Interviewer: The target is nucleoid-associated protein A1I_00660, with this sequence: MVNFNQFLKQAQTMQKKMQEAQEQMANTRYTGKAGGGLVEIIATGKGEVEKVSIDASLLKEEEKEMLEDLIKVAFNDAKQKCDSDSQNSMSGALSGMSLPPGFKMPF

The starting design is an 81-residue minibinder: SKLLNLIGRYLRRLSEFLTHVRRNRERVSEAGLRFFYRVLDQLQAIVDAMAPKADPRQVRRLRRAIRRNKRAIEDLIAAMN

A model of the two together, with the target as the first chain:
């Protein structure tokens, strides 16, 4: 049978694992690309952009709108990779929770 | 989504536990109840982050379950004071 203190300790373990997963991801780098690599952006799990790489062919007035679009695509690509990794890590933390000792299905 | 399913299972278990606490007058601490409330805030943040790409019905069910658990905790704390 699970009492209040036992359930509280299990929740504390889950919260700690979630926090550890978040901390591990905060400095993880995700590379997003657009235009076949003409624009690359490296962002971290805490949402900081660490590097923007733009091919020199895009540094013309006539390419301004394309450059703006490719920057957006490259950042969203990095963000999508980060979001996917985050979901996997959090699922691992919650899946790692043990069932409470003595817990039984009511039926 | 595995993560949202796991959150749902946790919310159901917490709800059953809080009902047990109320019905049986189990000894509880206000600090422990406030910790569960903080966990609910964290789960809310995860659900909100996943909502744009998740099943809207599942998101609505999870948000409702979070609110119910928060209310149950608030009622328990109020009864202690």
């Amino acid at each position: 049978m699970v009492n209040f203190n036992q359930f509280l300790k299990q929740a504390q373990t889950m919260q700690k694992k979630m926090q550890e997963a978040q901390e591990q991801m905060a400095n993880t780098r995700y590379t997003g690309k657009a235009g076949g690599g003409l624009v690359e952006i490296i962002a971290t799990g805490k949402g900081e952009v660490e590097k923007v790489s733009i091919d020199a062919s895009l540094l013309k007035e006539e390419e301004k709108e394309m450059l703006e679009d490719l920057i957006k695509v490259a950042f969203n690509d990095a963000k999508q990779k980060c979001d996917s990794d985050s979901q996997n890590s959090m699922s691992g933390a919650l899946s790692g929770m043990s069932l409470p000792p003595g817990f039984k299905m009511p039926f | 989504s595995k993560l949202l399913n796991l959150i749902g299972r946790y919310l159901r278990r917490l709800s059953e536990f809080l009902t047990h606490v109320r019905r049986n007058r189990e000894r509880v601490s206000e600090a422990g109840l406030r910790f569960f409330y903080r966990v609910l805030d964290q789960l809310q943040a995860i659900v909100d982050a996943m909502a744009p790409k998740a099943d809207p019905r599942q998101v609505r069910r999870l948000r409702r379950a979070i609110r119910r658990n928060k209310r149950a905790i608030e009622d328990l704390i109020a009864a202690m004071n």

Where does it sit on the target?

Designer: Its first two helices and the loop between them meet a largely hydrophobic surface. One stretch of the target supplies Phe4, Phe7, Leu8, Ala11, Met14 and Met18, and another supplies Gln87, Met90, Ser91, Leu94 and Met97. Nothing here is measured: the structures are predicted, and each effect is judged by a computed score for the interface.

Interviewer: Each mutant is built on the best design so far, the current lead, and compared with it. What does Q42T+K53Q do to the start?

Designer: It ranks lower. The binder's Gln42, in helix 2, rests against the target's Met18, while its loop residue Lys53 has no lasting contact. The mutant cannot be placed reliably on the target. Position 42 is the likelier cause, but the two replacements are not separated.

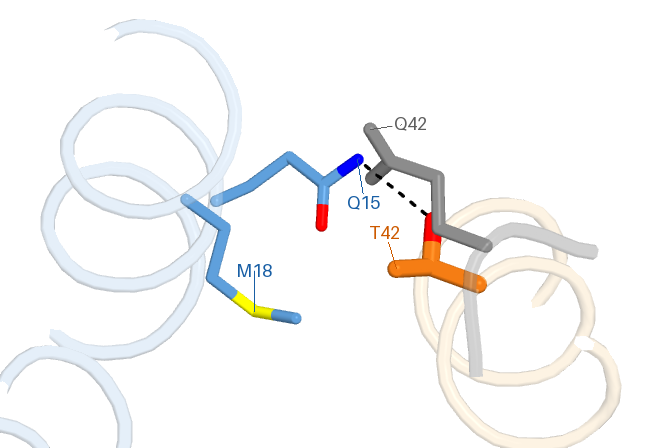
Q42T beside target Gln15 and Met18, with the old side chain gray, the new one orange and target residues blue. Throughout, dashed lines are the polar contacts of just the one model drawn; the text goes by what most predictions agree on, which may be fewer bonds.

Interviewer: What about M50K, further along helix 2?

Designer: The ranking hardly moves. Methionine lies against the target's Gln87, and lysine hydrogen-bonds to it instead, apparently an even trade. The start remains the current lead.

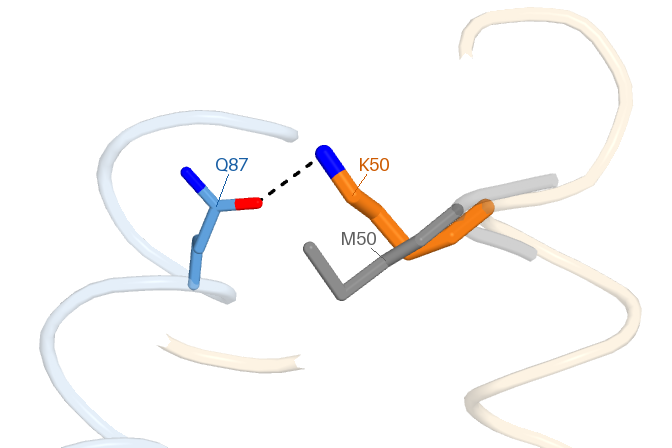
M50K next to target Gln87.

Interviewer: And L6Q, in helix 1?

Designer: It ranks about the same. Leucine touches the target's Ser91 and Leu94. Glutamine gives up Leu94 but hydrogen-bonds to both the side chain and backbone of Ser91, which may compensate.

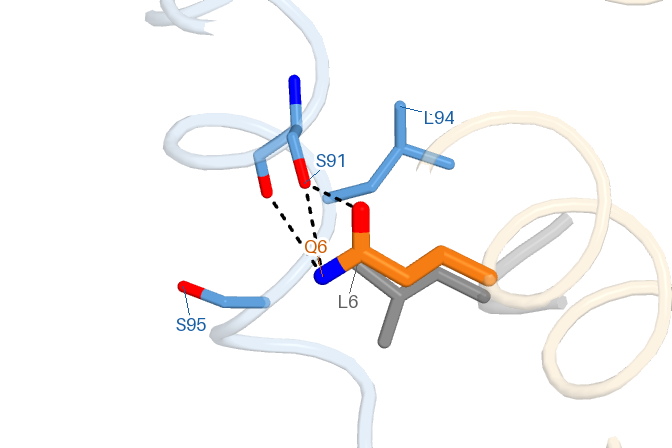
L6Q with target Ser91, Leu94 and Ser95.

Interviewer: How does F36Y fare?

Designer: It is predicted to bind far more weakly. The binder's Phe36, in helix 2, nestles among the target's Phe4, Phe7, Leu8 and Ala11, and with tyrosine no dependable bound arrangement emerges. The added hydroxyl probably finds neither room nor a hydrogen-bond partner among those nonpolar side chains.

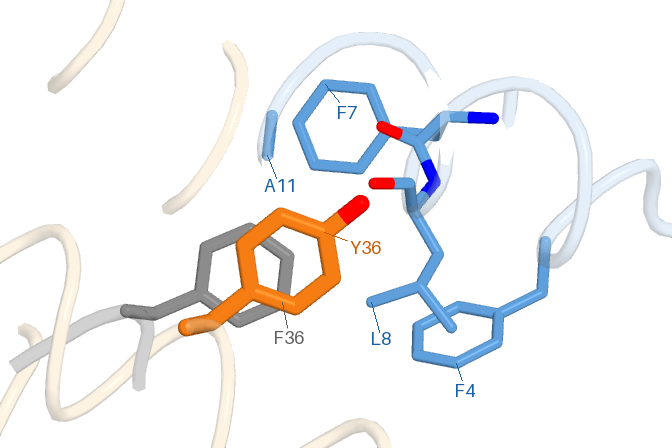
F36Y among target Phe4, Phe7, Leu8 and Ala11.

Interviewer: What happens with L6F?

Designer: Predicted binding is essentially unchanged. The ring keeps the target's Leu94, leaves Ser91 and reaches Met14, Met97 and Leu99. Touching more residues does not automatically improve a design, and the binder keeps Leu6.

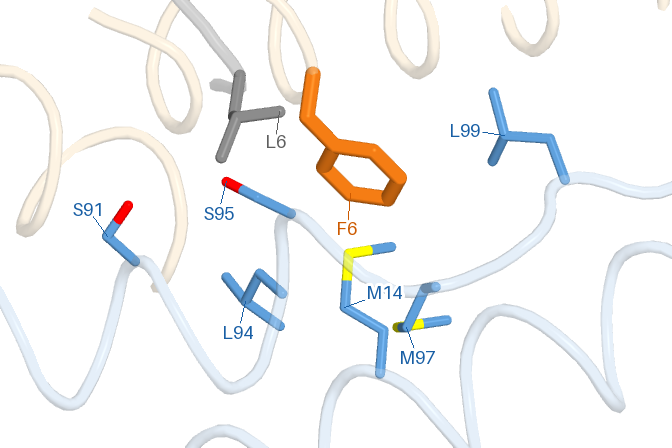
L6F with target Met14, Ser91, Leu94, Met97 and Leu99.

Interviewer: And the same replacement a turn earlier, L3F?

Designer: That is inferior by the score. The binder's Leu3 fits against the target's Gln87, Met90 and Leu94, whereas the mutant's placement is uncertain. Both side chains are hydrophobic, so the ring's size or shape is the probable problem.

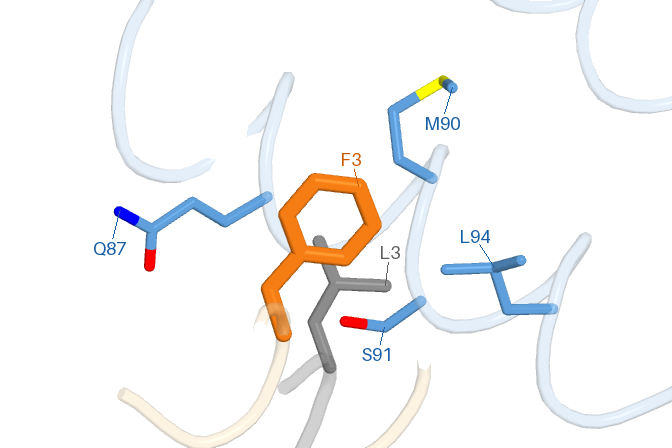
L3F near target Gln87, Met90, Ser91 and Leu94.

Interviewer: What does Y10F do?

Designer: It ranks higher and becomes the current lead. Either ring on helix 1 lies against the target's Met14 and Met97, so I infer that this greasy patch prefers to do without the hydroxyl, which is costly to take out of water. Elsewhere, binder Lys2 gains contact with target Ser91, and binder Gln42 loses target Met18.

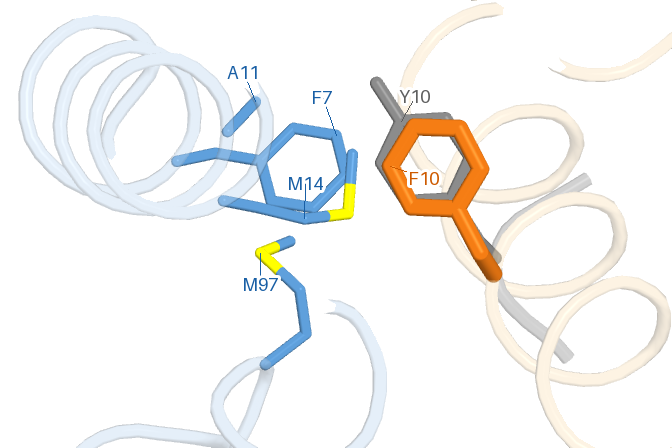
Y10F with target Phe7, Ala11, Met14 and Met97.

Interviewer: How does L6K+R13A compare with that?

Designer: It comes out level and is not kept. The binder's Lys6 still touches the target's Leu94 and hydrogen-bonds to Ser91 and Ser95, which leucine only leaned on. Also in helix 1, Arg13 bonds to the backbone of target Met97 and touches Leu99, while alanine merely grazes target Phe7 and Phe103. The replacements may both be neutral, or may cancel.

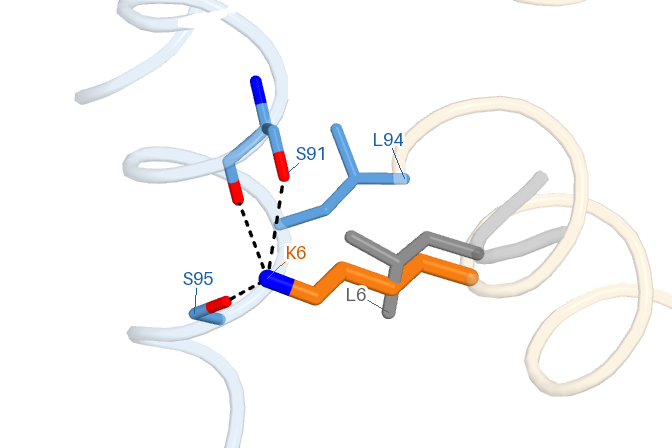
L6K beside target Ser91, Leu94 and Ser95.

Interviewer: What about F35I, in helix 2?

Designer: There is no clear change in rank. Phenylalanine spans the target's Leu8, Ala11, Gln12 and Gln15, and isoleucine retains Leu8 and Gln12. Meanwhile binder Phe10 picks up target Phe7 and binder Gln42 regains target Met18, perhaps offsetting the loss.

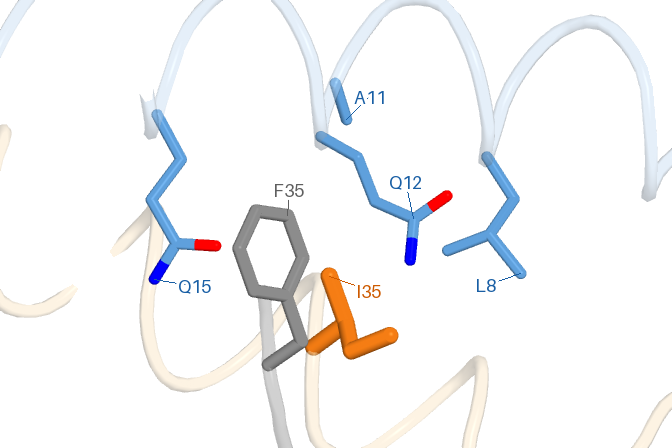
F35I against target Leu8, Ala11, Gln12 and Gln15.

Interviewer: And H20Y+S29L?

Designer: It ranks far lower. The binder's His20, in helix 1, contacts the target's Val2 and Pro106, and its loop residue Ser29 just brushes target Phe4. The mutant has no trustworthy position on the target. Both replacements add bulk, so crowding is plausible, but neither can be blamed alone.

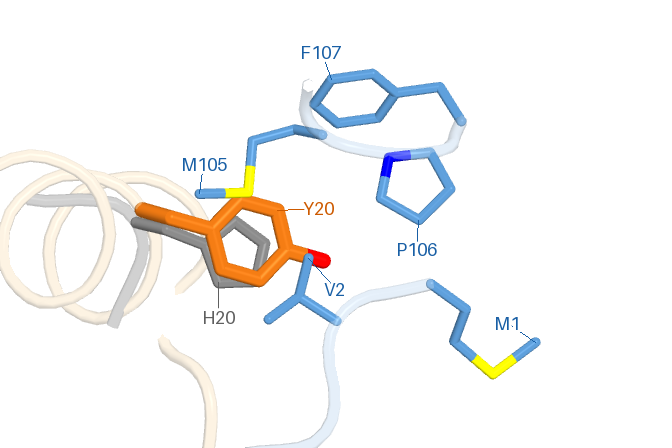
H20Y with target Met1, Val2, Met105, Pro106 and Phe107.

Interviewer: What is the effect of F17A?

Designer: It is predicted to strengthen binding, and joins Y10F in the current lead. On helix 1, phenylalanine meets the target's Val2, Phe4 and Phe7, and alanine keeps the first two. Binder Phe10 now reaches target Phe7 and Leu94, and binder Leu18 reaches target Phe4. In exchange, the binder's Leu6, Ile7 and Val39 lose target Ser95, Leu94 and Gln15, respectively. Removing the ring may let the target's aromatic residues settle better against the helix.

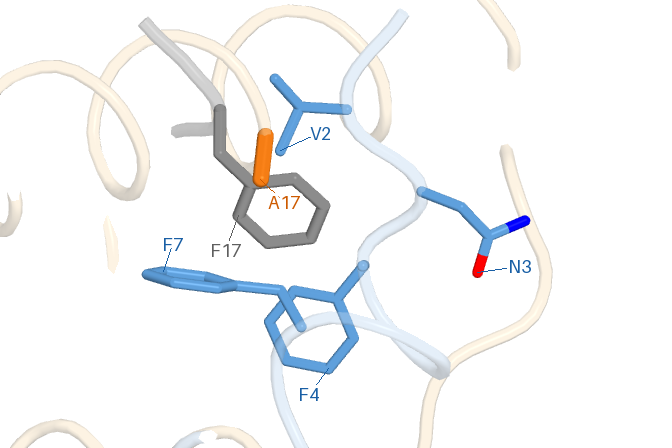
F17A near target Val2, Asn3, Phe4 and Phe7.

Interviewer: How about Q42K?

Designer: This mutant is predicted to bind more weakly. In the current lead, Gln42 hydrogen-bonds to the target's Gln15, which lysine scarcely reaches. An amide can both donate and accept a hydrogen bond, so it probably suits that partner better than a longer, charged side chain.

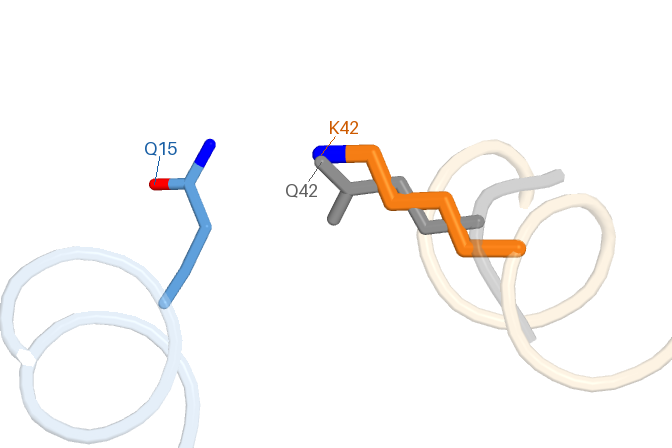
Q42K beside target Gln15.

Interviewer: And R13Q?

Designer: It ties with the current lead, which stays. Glutamine preserves arginine's contact with the target's Phe7 but drops its hydrogen bonds to target Gln10 and the Met97 backbone. Binder Arg9 gains a bond to the backbone of target Leu94, possibly making up the difference.

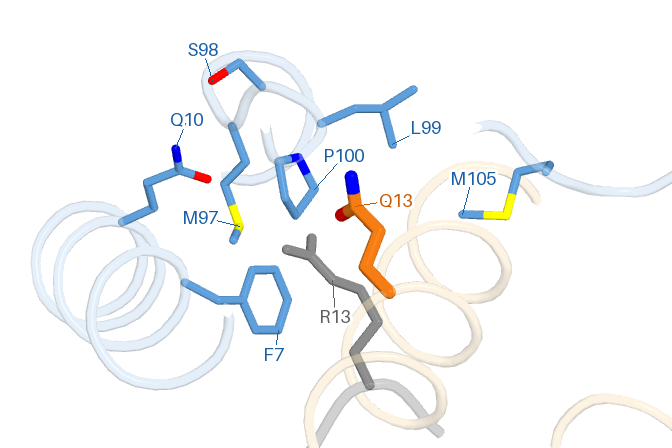
R13Q with target Phe7, Gln10, Met97 and Leu99.

Interviewer: What comes of R13Y+I46M?

Designer: The pair is superior by the score, and both are carried forward. The binder's Tyr13 gives up arginine's hydrogen bonds, keeps the target's Phe7 and adds Leu99 and Phe103. In helix 2, Ile46 touches target Met90, while the longer Met46 bridges target Met18 and Met90. Binder Leu6, Phe10 and Glu16 also gain target Ser95, Ala11 and Val2, respectively. Broader nonpolar packing likely helps, though neither replacement can take sole credit.

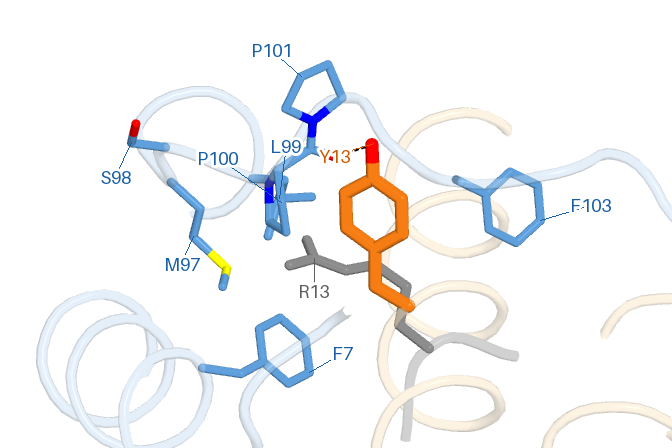
R13Y among target Phe7, Met97, Leu99, Pro100 and Phe103.

Interviewer: What about Y13R+A17V?

Designer: It ranks about equally and is not adopted. Arginine holds only the target's Phe7, losing Leu99 and Phe103. Valine touches target Phe4 and Phe7, where alanine touches Val2 and Phe4. Binder Phe10, Glu16 and Leu18 lose target Leu94, Val2 and Phe4, respectively, so the contacts do not readily explain the tie. Valine may compensate, or the retained Met46 may matter more than Tyr13.

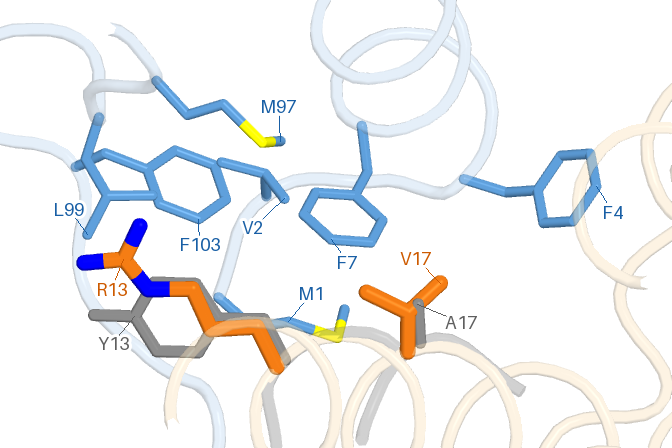
Y13R+A17V with target Val2, Phe4, Phe7, Leu99 and Phe103.

Interviewer: How does V39T do?

Designer: It is predicted to weaken binding. Valine, in helix 2, lightly touches the target's Met14 and Gln15, and threonine skims only Met14. Binder Tyr13 also trades target Phe103 for Val2. Such faint contacts explain little, but since the shapes are similar, a hydroxyl beside methionine may be the cost.

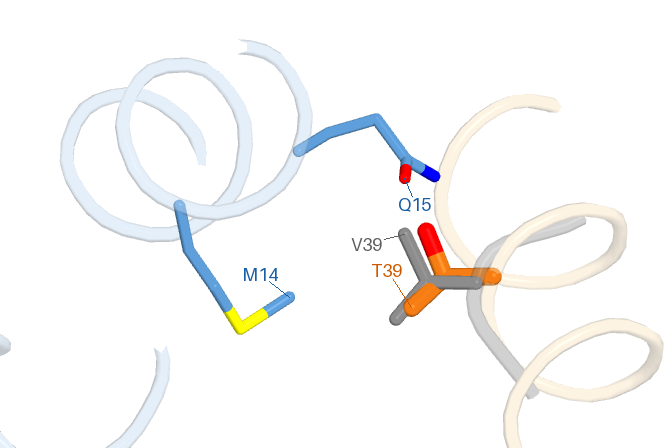
V39T near target Met14 and Gln15.

Interviewer: And R9Q+F35V?

Designer: That mutant ranks lower. The binder's Arg9, in helix 1, hydrogen-bonds to the backbone of target Leu94, while glutamine makes no consistent contact. Val35 keeps only target Leu8, giving up the ring's reach to Ala11, Gln12 and Gln15. Nearby contacts shift too: binder Phe10 loses target Ala11 and binder Ala17 loses target Phe4, while binder Val39 gains target Met14. Either replacement could be responsible.

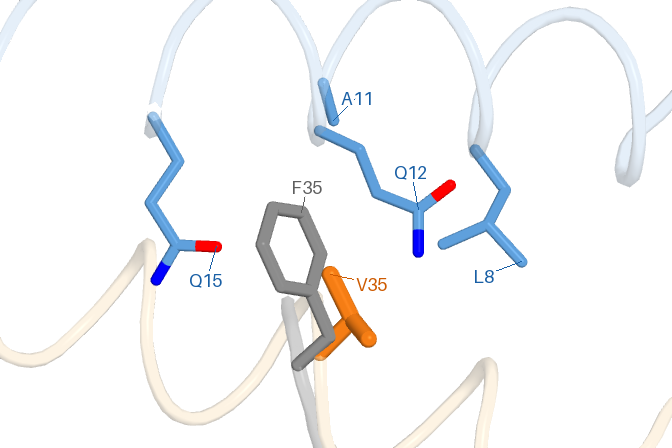
F35V against target Leu8, Ala11, Gln12 and Gln15.

Interviewer: Which design is best overall?

Designer: The one carrying Y10F+R13Y+F17A+I46M. It ranks far higher than the start, and its interface is predicted with confidence. Its sequence is: SKLLNLIGRFLRYLSEALTHVRRNRERVSEAGLRFFYRVLDQLQAMVDAMAPKADPRQVRRLRRAIRRNKRAIEDLIAAMN

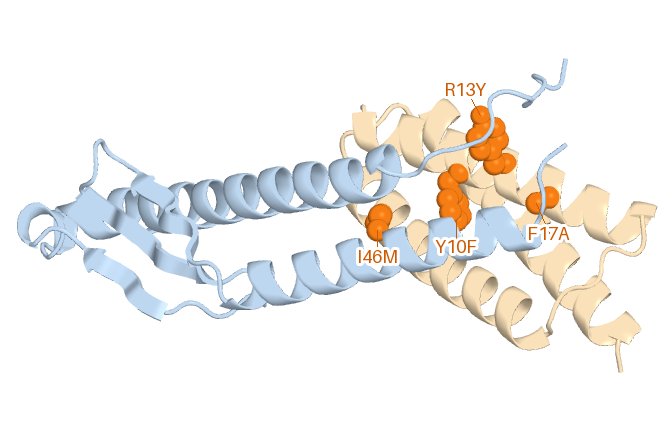
The whole final complex, with the target pale blue, the binder pale orange and side chains that differ from the start as orange spheres.

Interviewer: So what does this target want from a binder?

Designer: The predictions favor a closely fitted nonpolar core. That means phenylalanine rather than tyrosine at binder position 36, against the target's Phe4, Phe7, Leu8 and Ala11, and again at position 10, against its Met14 and Met97. They prefer leucine to a ring at binder position 3, a small side chain at 17, and valine to threonine at 39. Binder Tyr13 and Met46 are favored as a pair, extending the packing to the target's Leu99, Phe103 and Met18, and binder Gln42 supplies an amide for target Gln15.

Binder positions 6 and 50 are more forgiving, accepting hydrogen bonds in place of packing. Position 13 tolerates several side chains, and 35 accepts isoleucine. The predictions argue most strongly against a hydroxyl on the ring at 36 and against enlarging 20 and 29 together. They also disfavor lysine at 42, and shrinking 35 to valine while giving up the binder's Arg9.